Scientist: The target is a Fis family transcriptional regulator: MKALGKREMGRLERELVACLTDACETAKAEIVGFSWLTHRLDPEDFPGSLRITWVFEQEADKAAAVAGDAKARMLALTCQALDHAGIQLDHPAWHVRYDSEEACARVHGGDWGKRLQGH

The starting antibody Fv, numbered sequentially along each chain, is: VH: QITLKESGPTLVKPTQTLTLTCTFSGFSVLRSGLAVSWIRQPPGKALEWLASIDSINKKGNNPSLKSRLTVTKDTSKNQVVLTMTNMDPVDTATYYCARNPPFFVIGKDGGIWGQGTLVTVSS VL: DIQMTQSPSSLSTSVGDRVTITCRASQDVSGLLAWYQQKPGKAPKLLIYANGFLYSGVASRFSGSGSGTDFTFTISSLQPEDVATYFCQQFSNGELTFGQGTKLEIK

What does the site look like?

Colleague: It includes a target helix spanning E13 to K28, a strand from S35 to H39, and a patch around W112. The starting Fv has no reliable placement on it. All structures and binding effects here are computed, not measured.

Scientist: Is heavy-chain I56->D with K58->E favourable for binding?

Colleague: No, it is predicted to be unfavourable. Both mutations make CDR-H2 more acidic, but without a dependable pose, contacts cannot explain the loss.

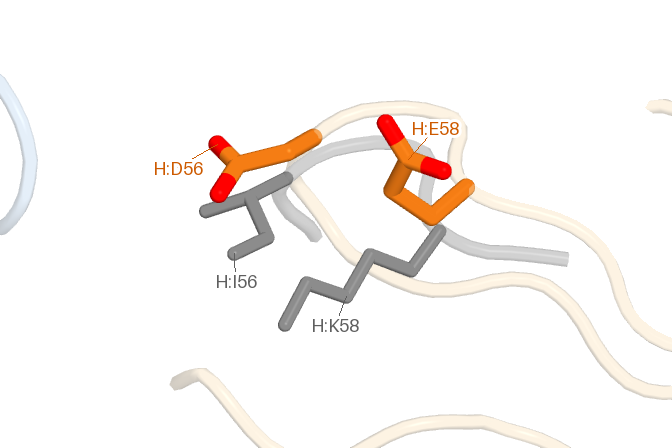
Heavy-chain I56->D and K58->E, old side chains gray and new orange, with no target residues (blue in other close-ups) near enough to draw. Here and below, any dashes link polar atoms that lie close in one sampled model; a bond that most other predictions lack is treated as absent in the text.

Scientist: Would I regret ordering heavy-chain R31->T with light-chain S30->I?

Colleague: Probably; predicted binding gets worse. CDR-H1 loses a charge and CDR-L1 a hydroxyl, and the placement stays uncertain.

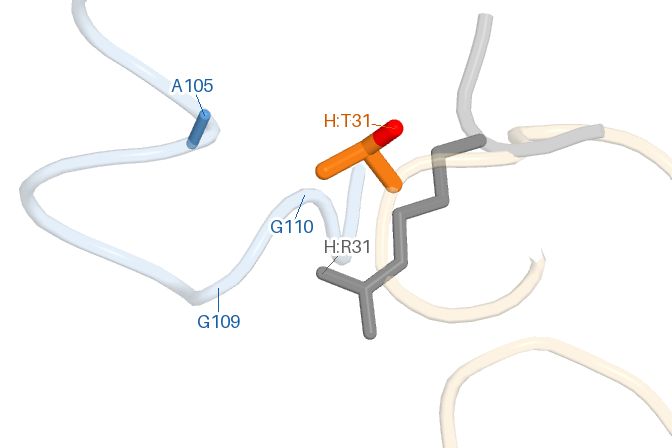
Heavy-chain R31->T with target A105, G109 and G110.

Scientist: Imagine heavy-chain S32->T with I56->N. How would affinity compare?

Colleague: It is modelled as lower than the start's. CDR-H1 gains a methyl group and CDR-H2 becomes more polar, with no trustworthy contacts to interpret.

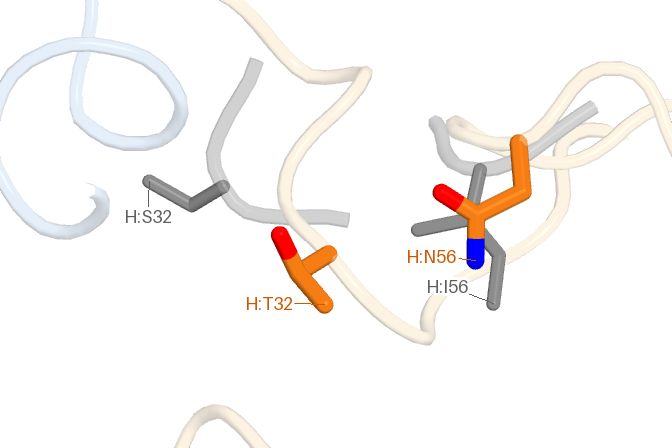
Heavy-chain S32->T and I56->N, with no target residue close enough to draw.

Scientist: Is heavy-chain V105->K with light-chain S92->N a favourable change?

Colleague: No, the prediction is unfavourable. The variant puts a charge in CDR-H3 and an amide in CDR-L3, and still finds no clear pose.

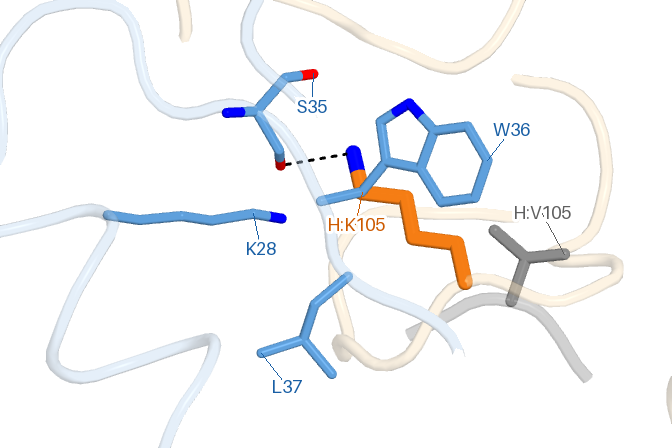
Heavy-chain V105->K with target K28, S35, W36 and L37.

Scientist: Would I regret light-chain S30->V with F53->H?

Colleague: Probably; computed binding is weaker. These CDR-L1 and CDR-L2 mutations leave the placement unresolved, so the start remains the working design.

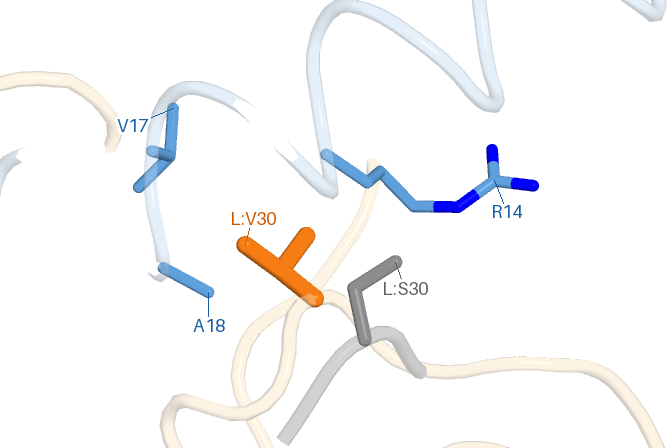
Light-chain S30->V with target R14, V17 and A18.

Scientist: Suppose only heavy-chain F104->S and light-chain F53->Y differ. What happens to affinity?

Colleague: Predicted affinity rises, and this becomes the working design. A credible pose now appears. Heavy-chain S104 in CDR-H3 hydrogen-bonds through its backbone to target T38. Light-chain Y53 lies against target T21, D22 and E25 and hydrogen-bonds to D22, which phenylalanine's side chain cannot do. That hydroxyl plausibly helps, although either mutation could drive the gain.

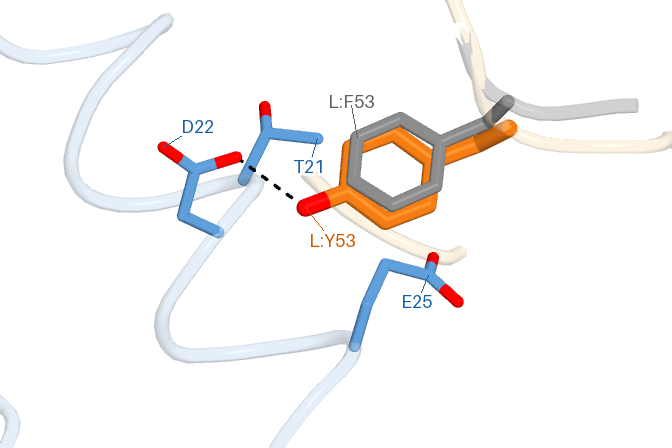
Light-chain F53->Y with target T21, D22 and E25.

Scientist: Does heavy-chain G107->Y with light-chain Y53->R favour binding?

Colleague: No, it is predicted to be strongly unfavourable, and the pose becomes uncertain. Heavy-chain G107 only grazes target C24, E25, K28, S35 and W36, but tyrosine may not fit between that helix and strand. The variant also removes the light-chain tyrosine that bonds to target D22.

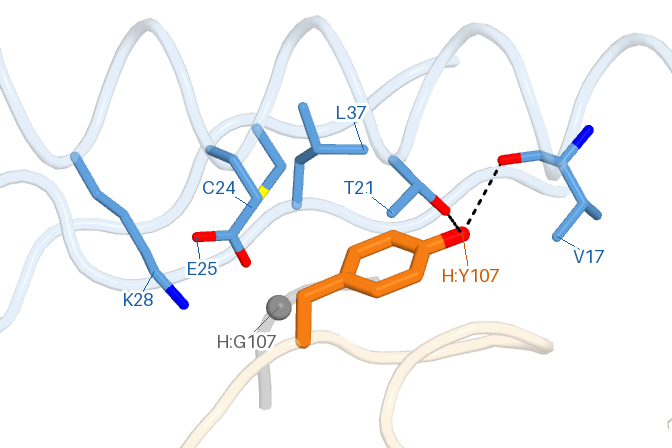
Heavy-chain G107->Y with target V17, T21, C24, E25, K28 and L37.

Scientist: Is heavy-chain S32->E something I'd regret ordering?

Colleague: No, it improves predicted binding and is kept. The serine rests against target W112, whereas glutamate just brushes W36, G110 and W112. Meanwhile, heavy-chain R31 gives up a salt bridge with target E101 and packs against G110, and the heavy-chain G107 backbone gains a hydrogen bond to target K28. The glutamate's own contacts explain little, so its benefit may be indirect.

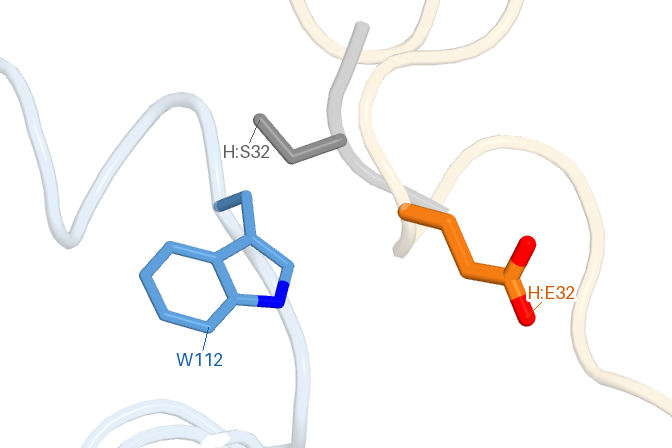
Heavy-chain S32->E with target W112.

Scientist: Picture heavy-chain V105->H with light-chain L32->Y. How does affinity compare?

Colleague: It is expected to be far lower. Heavy-chain V105 sits against target W36, and light-chain L32 against target R14, V17 and A18. Larger, more polar rings may fit those surfaces poorly, though the variant has no reliable pose to show it.

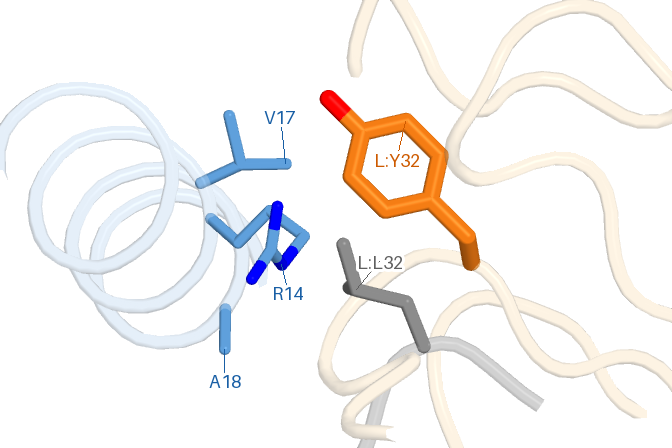
Light-chain L32->Y with target R14, V17 and A18.

Scientist: Is heavy-chain R31->L with light-chain Y53->L favourable?

Colleague: No, it is computed to be very unfavourable, with no clear placement. Heavy-chain R31 hydrogen-bonds to the target G109 backbone, and light-chain Y53 to target D22. Leucine side chains can supply neither bond.

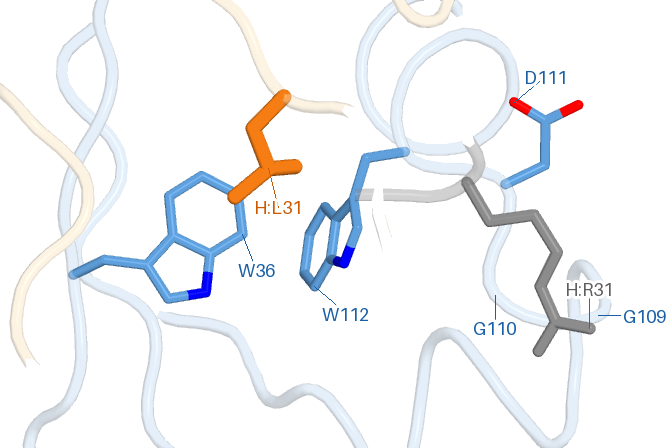
Heavy-chain R31->L with target W36 and G109 through W112.

Scientist: Would I regret ordering light-chain Y49->H with Y53->K?

Colleague: Probably; modelled binding gets much worse. In the working design both tyrosines touch target E25, and Y49, a framework residue, hydrogen-bonds to it. Lysine might seem suited to this acidic patch, yet the pose is no longer dependable, suggesting that ring shape and hydroxyl position matter more than charge.

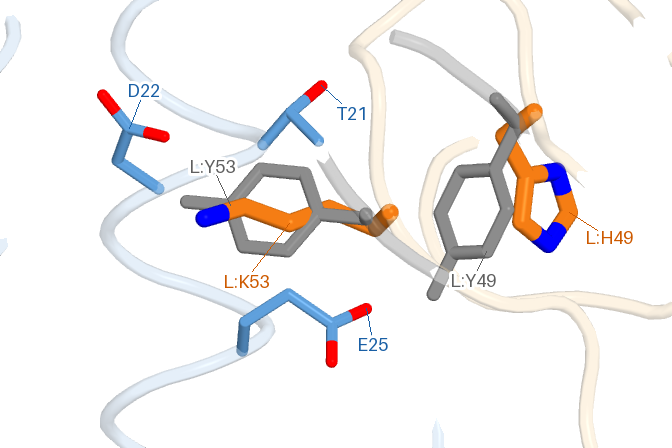
Light-chain Y49->H and Y53->K with target T21, D22 and E25.

Scientist: Imagine heavy-chain R31->T with light-chain S30->I again, now on this working design. How would affinity compare?

Colleague: Predicted affinity is far lower, and the placement doubtful. Light-chain S30 touches target R14 and E15 and hydrogen-bonds to E15, a role isoleucine's side chain cannot fill. The heavy-chain arginine that reaches target G109 also goes, so the cause is not isolated.

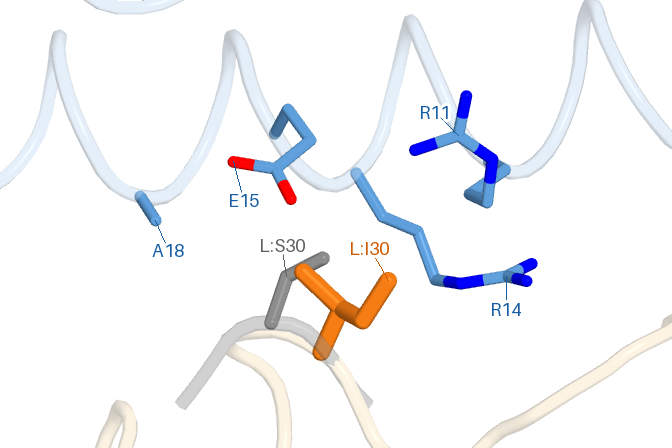
Light-chain S30->I with target R11, R14, E15 and A18.

Scientist: Is light-chain S30->I favourable alongside heavy-chain I56->N?

Colleague: No, the prediction is strongly unfavourable, again without a secure pose. Heavy-chain I56 packs against target G113, which asparagine may do less well. Still, every variant with a hydrophobic residue at light-chain 30 fares worse, which suggests the serine matters.

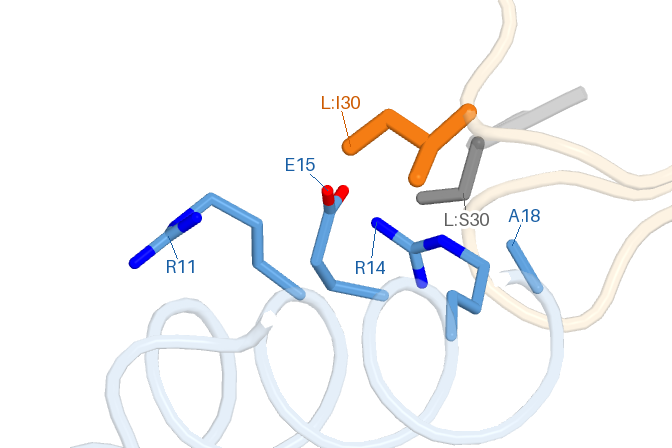
Light-chain S30->I with target R11, R14, E15 and A18.

Scientist: Would I regret heavy-chain I106->N with light-chain Y53->L?

Colleague: Probably; expected binding falls sharply, and the pose is unreliable. Heavy-chain I106 nestles among target V17, L20, T21, C24 and L37, pairing its backbone with that of L37. Asparagine likely suits this largely nonpolar surface poorly, though losing the light-chain tyrosine may also contribute.

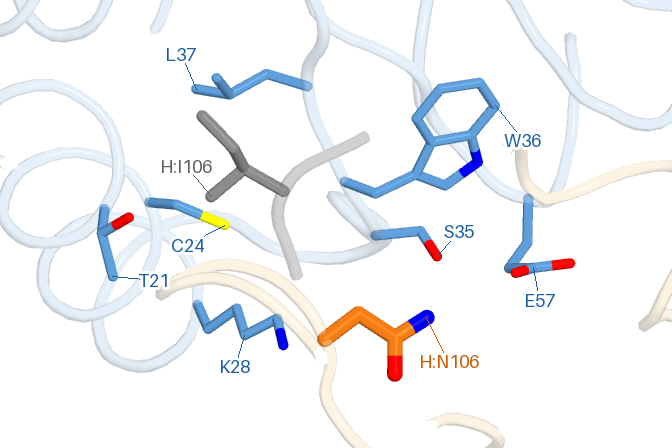
Heavy-chain I106->N with target residues including T21, C24, W36 and L37.

Scientist: Take a variant with heavy-chain R31->T and G33->L. Where does its affinity stand?

Colleague: It is predicted to be higher, and both mutations are kept. Heavy-chain G33 has no lasting target contact, whereas leucine reaches target W36, T38, W112 and L116. The threonine gives up arginine's hydrogen bond and only skims target G109 through W112. Elsewhere, heavy-chain F103 gains packing against target E13 and R14, while light-chain S30 loses its packing against target E15. Covering the tryptophans is the likeliest benefit, but the leucine is never tested alone.

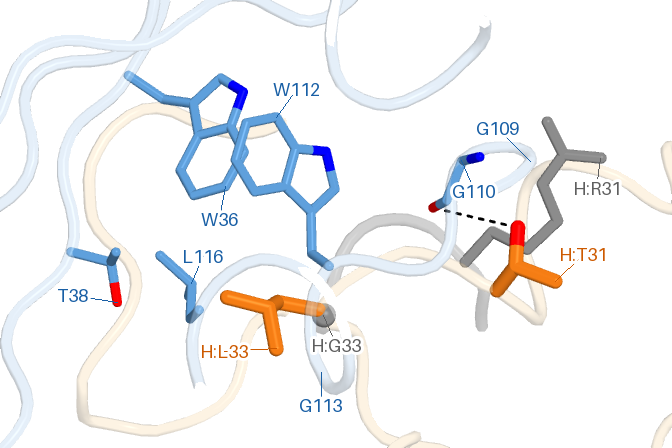
Heavy-chain R31->T and G33->L with target residues including W36, T38, G110, W112 and L116.

Scientist: Is heavy-chain F103->L with light-chain G31->S favourable?

Colleague: Yes, it is predicted to be favourable and becomes the working design. The phenylalanine contacts target E13, R14 and V17, while leucine keeps only V17. Light-chain S31 lightly touches target A18, where glycine has no steady contact. Target R14 gains hydrogen bonds from light-chain S30 and the D28 backbone, plus packing from light-chain S92. The smaller leucine may free that arginine to meet the light chain, though the two mutations are not separated.

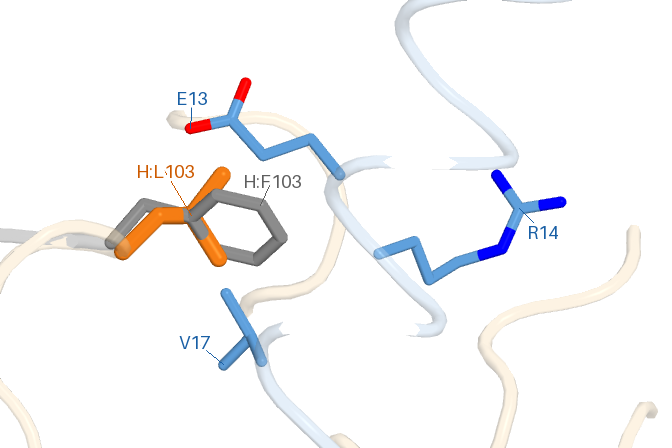
Heavy-chain F103->L with target E13, R14 and V17.

Scientist: Which design is best overall?

Colleague: It carries heavy-chain R31->T, S32->E, G33->L, F103->L and F104->S, with light-chain G31->S and F53->Y. Its interface is confidently modelled, and its predicted binding is far better than the start's.

Its sequence is: VH: QITLKESGPTLVKPTQTLTLTCTFSGFSVLTELLAVSWIRQPPGKALEWLASIDSINKKGNNPSLKSRLTVTKDTSKNQVVLTMTNMDPVDTATYYCARNPPLSVIGKDGGIWGQGTLVTVSS VL: DIQMTQSPSSLSTSVGDRVTITCRASQDVSSLLAWYQQKPGKAPKLLIYANGYLYSGVASRFSGSGSGTDFTFTISSLQPEDVATYFCQQFSNGELTFGQGTKLEIK

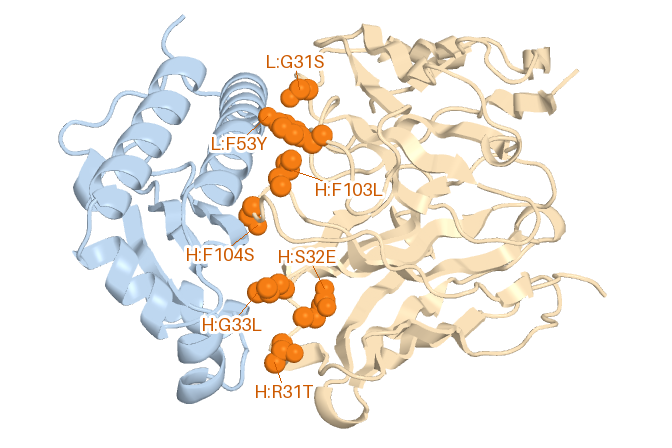
The final complex, target pale blue and binder pale orange, with side chains that differ from the start as orange spheres.

Scientist: So what does this target want from a binder?

Colleague: The predictions favour a CDR-H3 whose backbone pairs with the target strand, heavy-chain S104 with target H39 and heavy-chain I106 with target L37. Around it they favour aliphatic side chains: heavy-chain L103 and I106 and light-chain L32 on the helix, and heavy-chain L33 and V105 on target W36. Heavy-chain K108 adds a salt bridge to target E101, and glutamate is preferred over serine at heavy-chain 32.

The helix's charged residues suit hydroxyls: light-chain Y49 for target E25, light-chain Y53 for target D22, and light-chain S30 for target R14 and E15. The predictions discourage removing those hydroxyls, putting rings at heavy-chain 105 or 107 or light-chain 32, and making heavy-chain 106 polar, although each warning rests on paired mutations.